Recognizing the surface of an S1 domain with an antibody Fv

A site that places aromatic and aliphatic side chains beside hydroxyl and charged groups poses a double problem: a partner must cover the nonpolar surface without stranding the polar groups away from water. The target here, an S1 motif domain-containing protein from Actinomycetes, offered such a site. All structures and binding outcomes below came from computational prediction, not measurement.

Target sequence: MSQHKVWQDFLARNSTGSVIDGTVTSVAPFGAFLEVAPGIHALLHASGYTDAPAVGASMPVRILDIDEEKVRLSVAPA

Starting Fv: VH: EVQLVESGGGVVQPGRSLRLSCAASGFTFSDYLMHWVRQAPGRGLEWVAVIYQDGSTTHYVDSVKGRFTISRDNSKNTLYLQMNSLRAEDTAVYFCASDNPRSSSWFAYWGQGTLVTVSS VL: DIQMTQSPSSLSASVGDRVTITCRASQSIFSIFNWYQQKPGKAPNLLIFATSNLQSGVPSRFSGSGSGTEFTLTISSLQPEDFAAYYCLQIDLGTATFGQGTRLEIK

Modelled complex:
């Protein structure tokens, strides 16, 4: 399965405002990185959570913006 | 309205310590990440440290790790920066900054800054 | 380390001119790119966040664009109150890195 097909399938099902599950991959000074589909990453702004999320945790997020060139998203907690 | 007011700056010798404070008002302080950002005289801006809402998660720029400690007291709506082993290169105006909790923007609000001068 | 090159370091322009300020970043896998205005003796003010989003209260003559490693701030019709320093900021996983600044003078 090509990464392009994974991305196109993602865009067919999701847009700004969609709520999806993401898995936390790391916690950084300014937010958390999640994987929301294979090879598709999201940035969760740190002001959106009370405690740093646990790496490996799954959490629901709402899509704020989609960067098609970089195959990545910005999100907020749902 | 959001207000951030820094205090505690001054002139100190190298190797000495200072503690900066930032009094916050106009928002629910415990909902915000808080940062320190500094600006050497006539120079650009440098992020120094961040502290998460409950105070348990902190990060620092490499040049201050082990010397500076960021902390907060949510009951007093106050952010702190303990600066130990000060060096001449730490001379700067120190700003506290915060994120707007209703947006995904970064460093949306700033105080006016407090000057720290480290010289012999 | 993330390296930021902001250009020009200074410029002079006339009221009504279109001005463009550019930042180039070292490669980053995931980053957020903001612009700030700072007037002498004052704290910075956020102008543009996440490449192209205008902060509330900022005049529409300011706009941001860019992708990859090159990002621009544009002032479409320069006003006298736009005399200031301008800084880009890149936020990535590990740090926030400001550009060196651009000093804009109005003729």

Antibody residues carry the prefix HC (heavy chain) or LC (light chain) and are numbered sequentially along each chain; residues without a prefix are the target's. In the starting model, HC His35, HC Trp47, HC Trp106, HC Phe107, LC Ile91 and LC Ala96 gathered around the target loop residue Phe30. The second HC hypervariable loop faced the more polar stretch from Tyr49 to Ala52.

The first variant combined HC Gln53Val, HC Asp54Arg and HC Trp106Thr. The glutamine had hydrogen-bonded to the Tyr49 backbone, the aspartate had lain near the like-charged Asp51, and the tryptophan had touched Phe30, His45 and Ala46, hydrogen-bonding to the histidine. The set was predicted to be tolerated, without gain, and was not kept. Valine met Thr50 and Asp51, arginine formed a salt bridge with Asp51, and threonine retained only Phe30. Better charge pairing may have offset the loss of the indole.

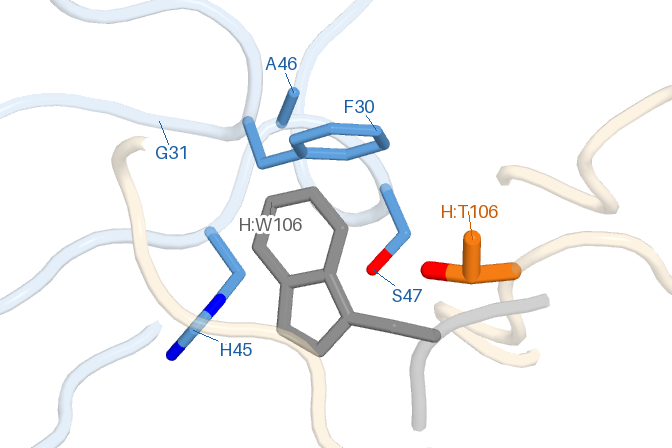
HC Trp106Thr near Phe30, His45 and Ala46, with the old side chain gray, the new one orange and target residues blue. Only one of the repeated predictions is pictured each time, with dashes for its possible hydrogen bonds; the text follows the consensus of the predictions, so the two can differ.

Next came HC Tyr52Trp with HC Trp106Met. The tyrosine had rested against Val27, Ala46, Tyr49 and Ala52, hydrogen-bonding to Tyr49 and the Ala28 backbone. This variant was predicted to bind more weakly than the start. It could not be placed reliably, though disturbing two well-connected aromatic residues was a plausible cause.

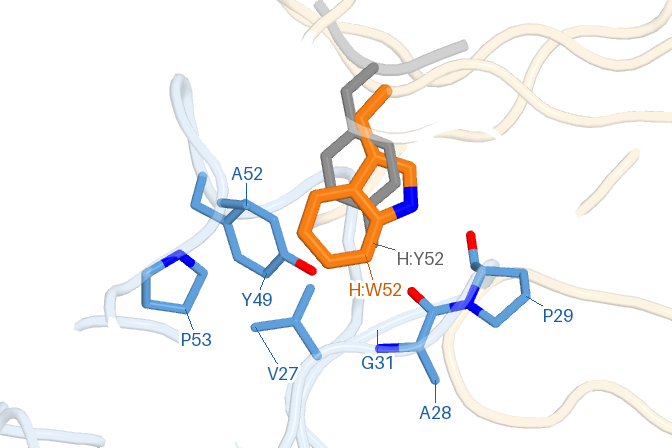
HC Tyr52Trp overlaid on the earlier pose, near Val27, Ala28 and Tyr49.

HC Tyr52Lys and HC Gln53Asn replaced both hydrogen-bond partners of Tyr49. The pair was computed to be unfavorable, and its geometry was uncertain. Lysine probably could not reproduce the packing of a flat ring, and the shorter amide may have fallen out of reach.

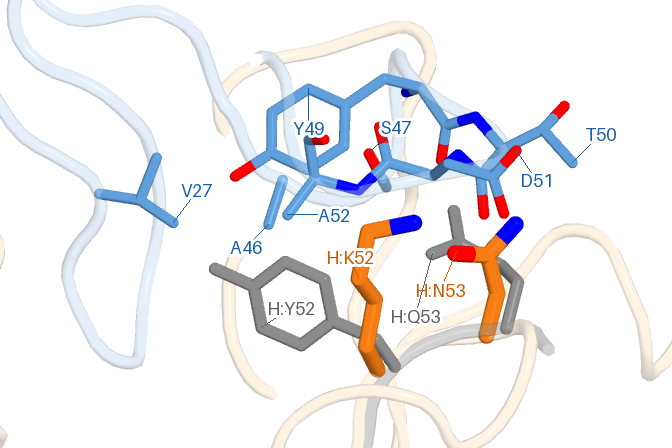
HC Tyr52Lys and HC Gln53Asn overlaid on the earlier pose, near Tyr49, Thr50 and Asp51.

HC Gln53His again altered the contact with the Tyr49 backbone, while LC Leu93Ala trimmed a side chain in the third LC loop that had touched Ala28 and Phe33. The variant scored below the start. No dependable pose emerged, so lost nonpolar contact remained only a possible explanation.

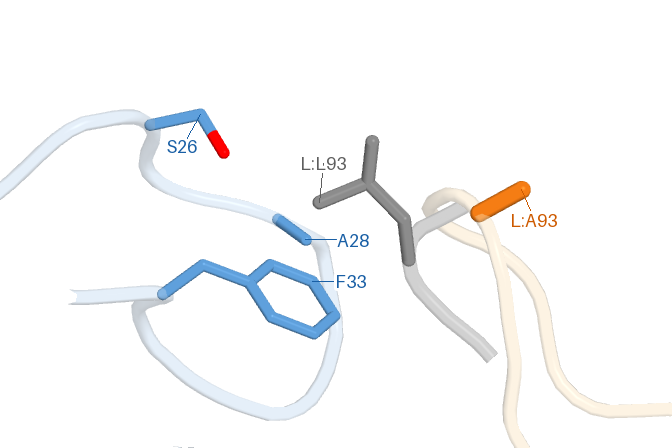
LC Leu93Ala overlaid on the earlier pose, near Ala28 and Phe33.

HC Gln53Arg changed the same glutamine, accompanied by HC Pro101Arg in the third HC loop, where proline had only grazed Ser47. The modelled interface improved, making this the best design so far. HC Arg53 lay against Thr50 and hydrogen-bonded to it, HC Arg101 found no steady partner, and LC Ile29 reached Asp67. A long, positive hydrogen-bond donor plausibly suited the polar, acidic loop, although neither mutation was tested alone.

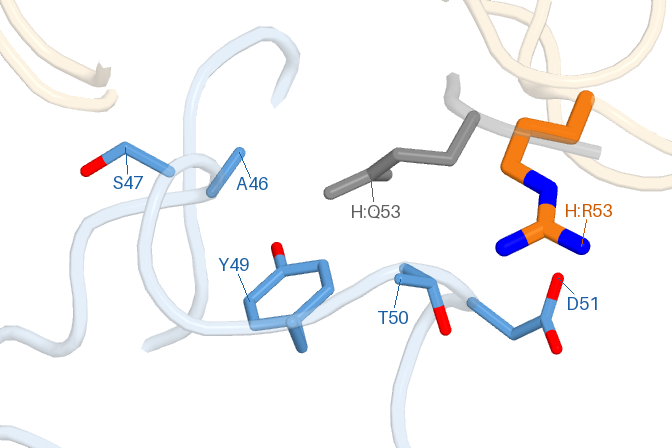
HC Gln53Arg beside Tyr49, Thr50 and Asp51.

With both arginines carried forward, HC His59Val, HC Trp106Val and LC Leu93Phe were introduced. The histidine had covered Ala28 and Pro29 and hydrogen-bonded to the Ala28 backbone, while the tryptophan still spanned Phe30, His45 and Ala46. The leucine now sat among Gly31, Phe33, Leu43 and His45, sharing a backbone hydrogen bond with Phe30. The combination was predicted to be severely damaging. Its placement was unresolved, but the valines may have left gaps and the phenyl ring may have crowded its neighbors.

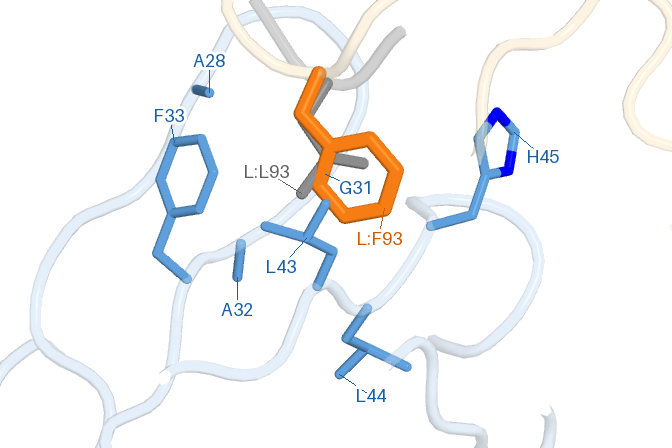
LC Leu93Phe among Gly31, Phe33, Leu43 and His45.

HC Tyr52Asn removed a ring that had touched Tyr49 and Ala52, with hydrogen bonds to Tyr49 and the Pro29 backbone, and LC Leu93Ile reshaped the side chain beside Phe33. Binding was predicted to be weaker than for the best design so far. Without a trustworthy pose, the loss of the ring could not be distinguished from a poor fit of the beta-branched isoleucine.

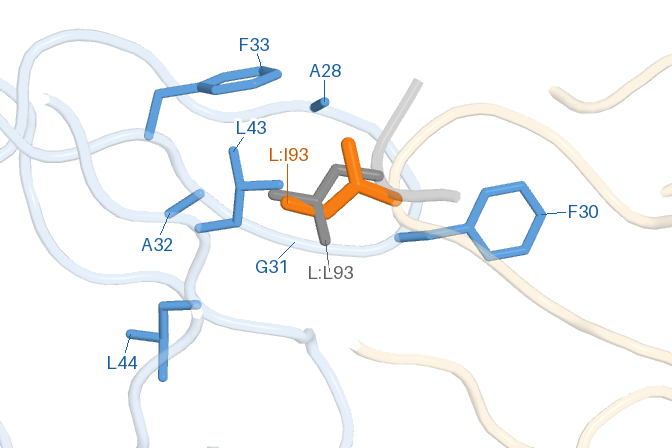
LC Leu93Ile near Phe30, Phe33 and Leu43.

The single mutation LC Thr95Asn changed a residue that only brushed Phe30. This variant was predicted to bind much more tightly and became the best design so far. Asparagine was equally peripheral, but LC Ile29 gained Lys70, and LC Phe30 exchanged Leu43 for Asp65 and Ile66. HC His59 lost its hydrogen bond to Ala28. The local contacts did not explain the gain; asparagine, which readily adopts turn conformations, may have let the LC loops settle differently.

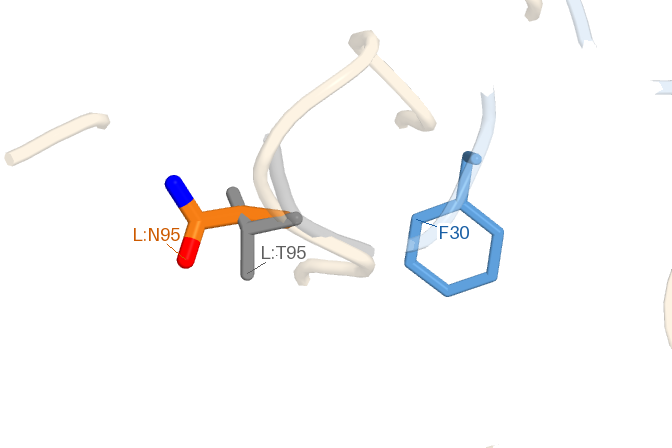
LC Thr95Asn beside the target's Phe30.

On that background, HC Ala108Glu added charge at a third-loop position with no lasting target contact. It was computed to be unfavorable. Glutamate found no partner either, suggesting an indirect cost, perhaps to loop conformation.

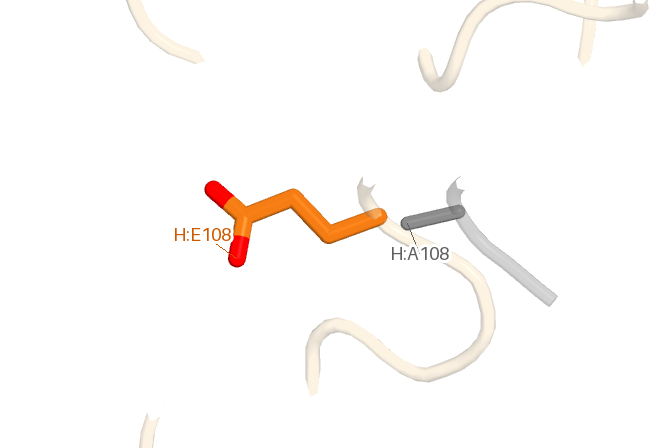
HC Ala108Glu, with no target residue close enough to show.

HC His59Trp enlarged the ring over Ala28 and Pro29, and HC Ser105Leu changed a residue without a steady target partner. The modelled interface deteriorated sharply. Tryptophan extended to Val27 and leucine remained unengaged, while HC Val50 lost Pro29, HC Phe107 lost Phe30 and LC Ile29 lost Arg72. Loosened central packing may have outweighed the added contact.

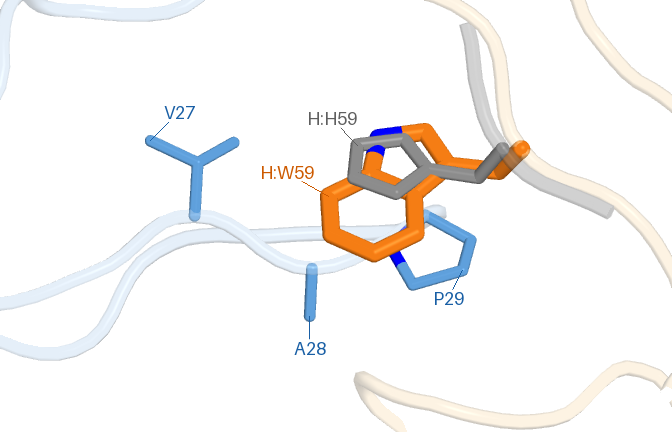
HC His59Trp against Val27, Ala28 and Pro29.

HC His59Trp was then combined with HC Asp54Ser and LC Gly94Asn. The aspartate had made no stable contact, and the glycine had skimmed Ala28, Pro29 and Phe30. This variant scored below the best design so far. Tryptophan again reached Val27, serine hydrogen-bonded to Asp51, and asparagine made only glancing contacts. The cost may have come from HC Arg53 losing a salt bridge it had by then formed with Asp51, and from HC Trp47 and HC Val50 leaving Pro29.

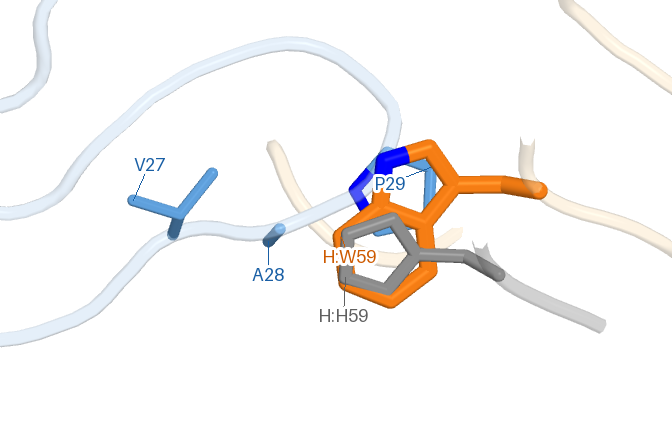
HC His59Trp beside Val27, Ala28 and Pro29.

Another variant joined HC His59Trp and LC Gly94Asn to HC Arg102Glu, at a position lacking steady target contact. It was predicted to be advantageous, and all three mutations were kept. Tryptophan covered Val27, Ala28 and Pro29, asparagine settled against Phe33, and glutamate stayed unengaged. HC Tyr52 lost its hydrogen bond to Tyr49 and HC Thr57 left Ala52, but the packing around Pro29 and Phe30 survived. That may explain the contrast with the preceding two variants, and the value of the indole appeared to depend on the accompanying mutations.

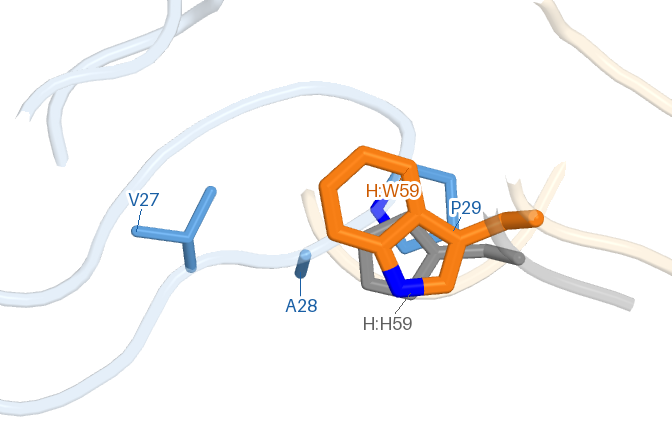
HC His59Trp alongside Val27, Ala28 and Pro29.

HC Trp59Phe, HC Trp106Ile and LC Leu93Tyr then altered that new indole, the one touching Phe30 and Ala46, and the leucine lying against Gly31, Ala32, Phe33, Leu43 and His45. The variant was predicted to bind far more weakly. Phenylalanine kept the same partners, but isoleucine had no steady contact, and tyrosine gave up Gly31, Ala32 and His45 while gaining Ala28. The latter two mutations therefore seemed the likelier causes.

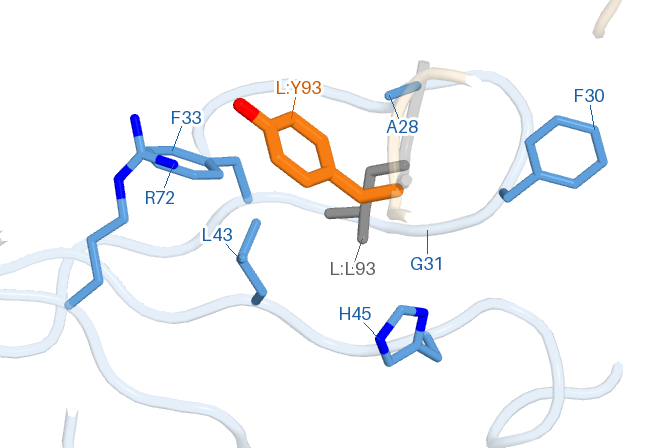
LC Leu93Tyr near Ala28, Phe33, Leu43 and His45.

HC Phe107Trp, tested alone, enlarged a ring that lay against Phe30. It was computed to be strongly unfavorable. The indole still met Phe30, but HC Val50 lost Pro29, and LC Ile29 lost Lys70 and Arg72. Extra bulk at the center probably displaced contacts on both chains.

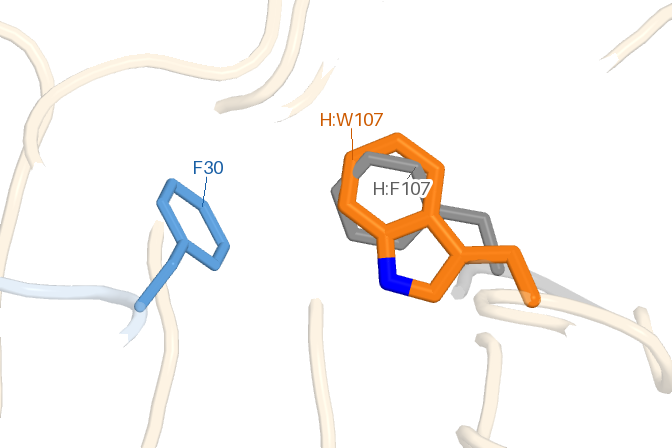
HC Phe107Trp beside the target's Phe30.

HC Trp59Asn, LC Ile32Ser and LC Asn95Phe replaced residues that had, respectively, covered Val27 through Pro29, touched His45 and brushed Phe30. The variant scored far below the best design so far. The antibody shifted: asparagine kept only Pro29, serine and phenylalanine made faint contacts, HC His35 left Phe30, and HC Trp47 and HC Val50 left Pro29. Reduced nonpolar surface and an altered LC loop could both have contributed.

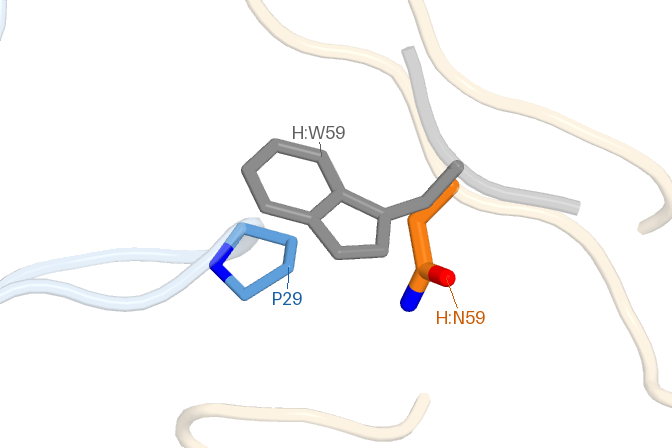
HC Trp59Asn near Pro29, with the earlier binder overlaid on the new pose.

The best design overall carried HC Gln53Arg, HC His59Trp, HC Pro101Arg, HC Arg102Glu, LC Gly94Asn and LC Thr95Asn. Its interface was modelled with confidence, and it was predicted to bind much more tightly than the start.

Final Fv: VH: EVQLVESGGGVVQPGRSLRLSCAASGFTFSDYLMHWVRQAPGRGLEWVAVIYRDGSTTWYVDSVKGRFTISRDNSKNTLYLQMNSLRAEDTAVYFCASDNRESSSWFAYWGQGTLVTVSS VL: DIQMTQSPSSLSASVGDRVTITCRASQSIFSIFNWYQQKPGKAPNLLIFATSNLQSGVPSRFSGSGSGTEFTLTISSLQPEDFAAYYCLQIDLNNATFGQGTRLEIK

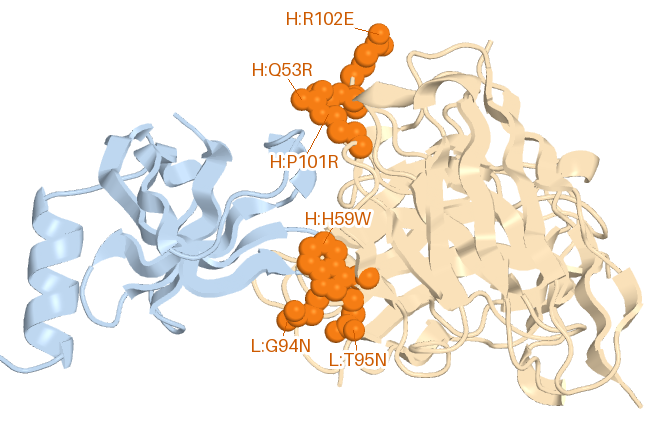
The final complex, with the target pale blue, the binder pale orange and side chains differing from the start as orange spheres.

The predictions favored a close, largely nonpolar enclosure of Pro29 and Phe30, built from HC His35, HC Trp47, HC Val50, HC Trp106, HC Phe107, LC Ile91 and LC Ala96. Beside it they favored leucine at LC 93, tyrosine at HC 52 and, in a suitable combination, tryptophan at HC 59. The polar edge suited a long cationic donor, HC Arg53, against Thr50 and Asp51, while the nonpolar LC Ile29 and LC Phe30 covered the strands around Asp67 and Arg72. Asparagine at LC 95 gave the only predicted gain traceable to one mutation, despite scarcely meeting the target.

The predictions disfavored a larger ring at HC 107 and glutamate at HC 108. No variant replacing HC Tyr52, HC Trp106 or LC Leu93 improved the model, although each carried other mutations too. Above all, new peripheral contacts were not predicted to repay a loss of packing around Pro29 and Phe30.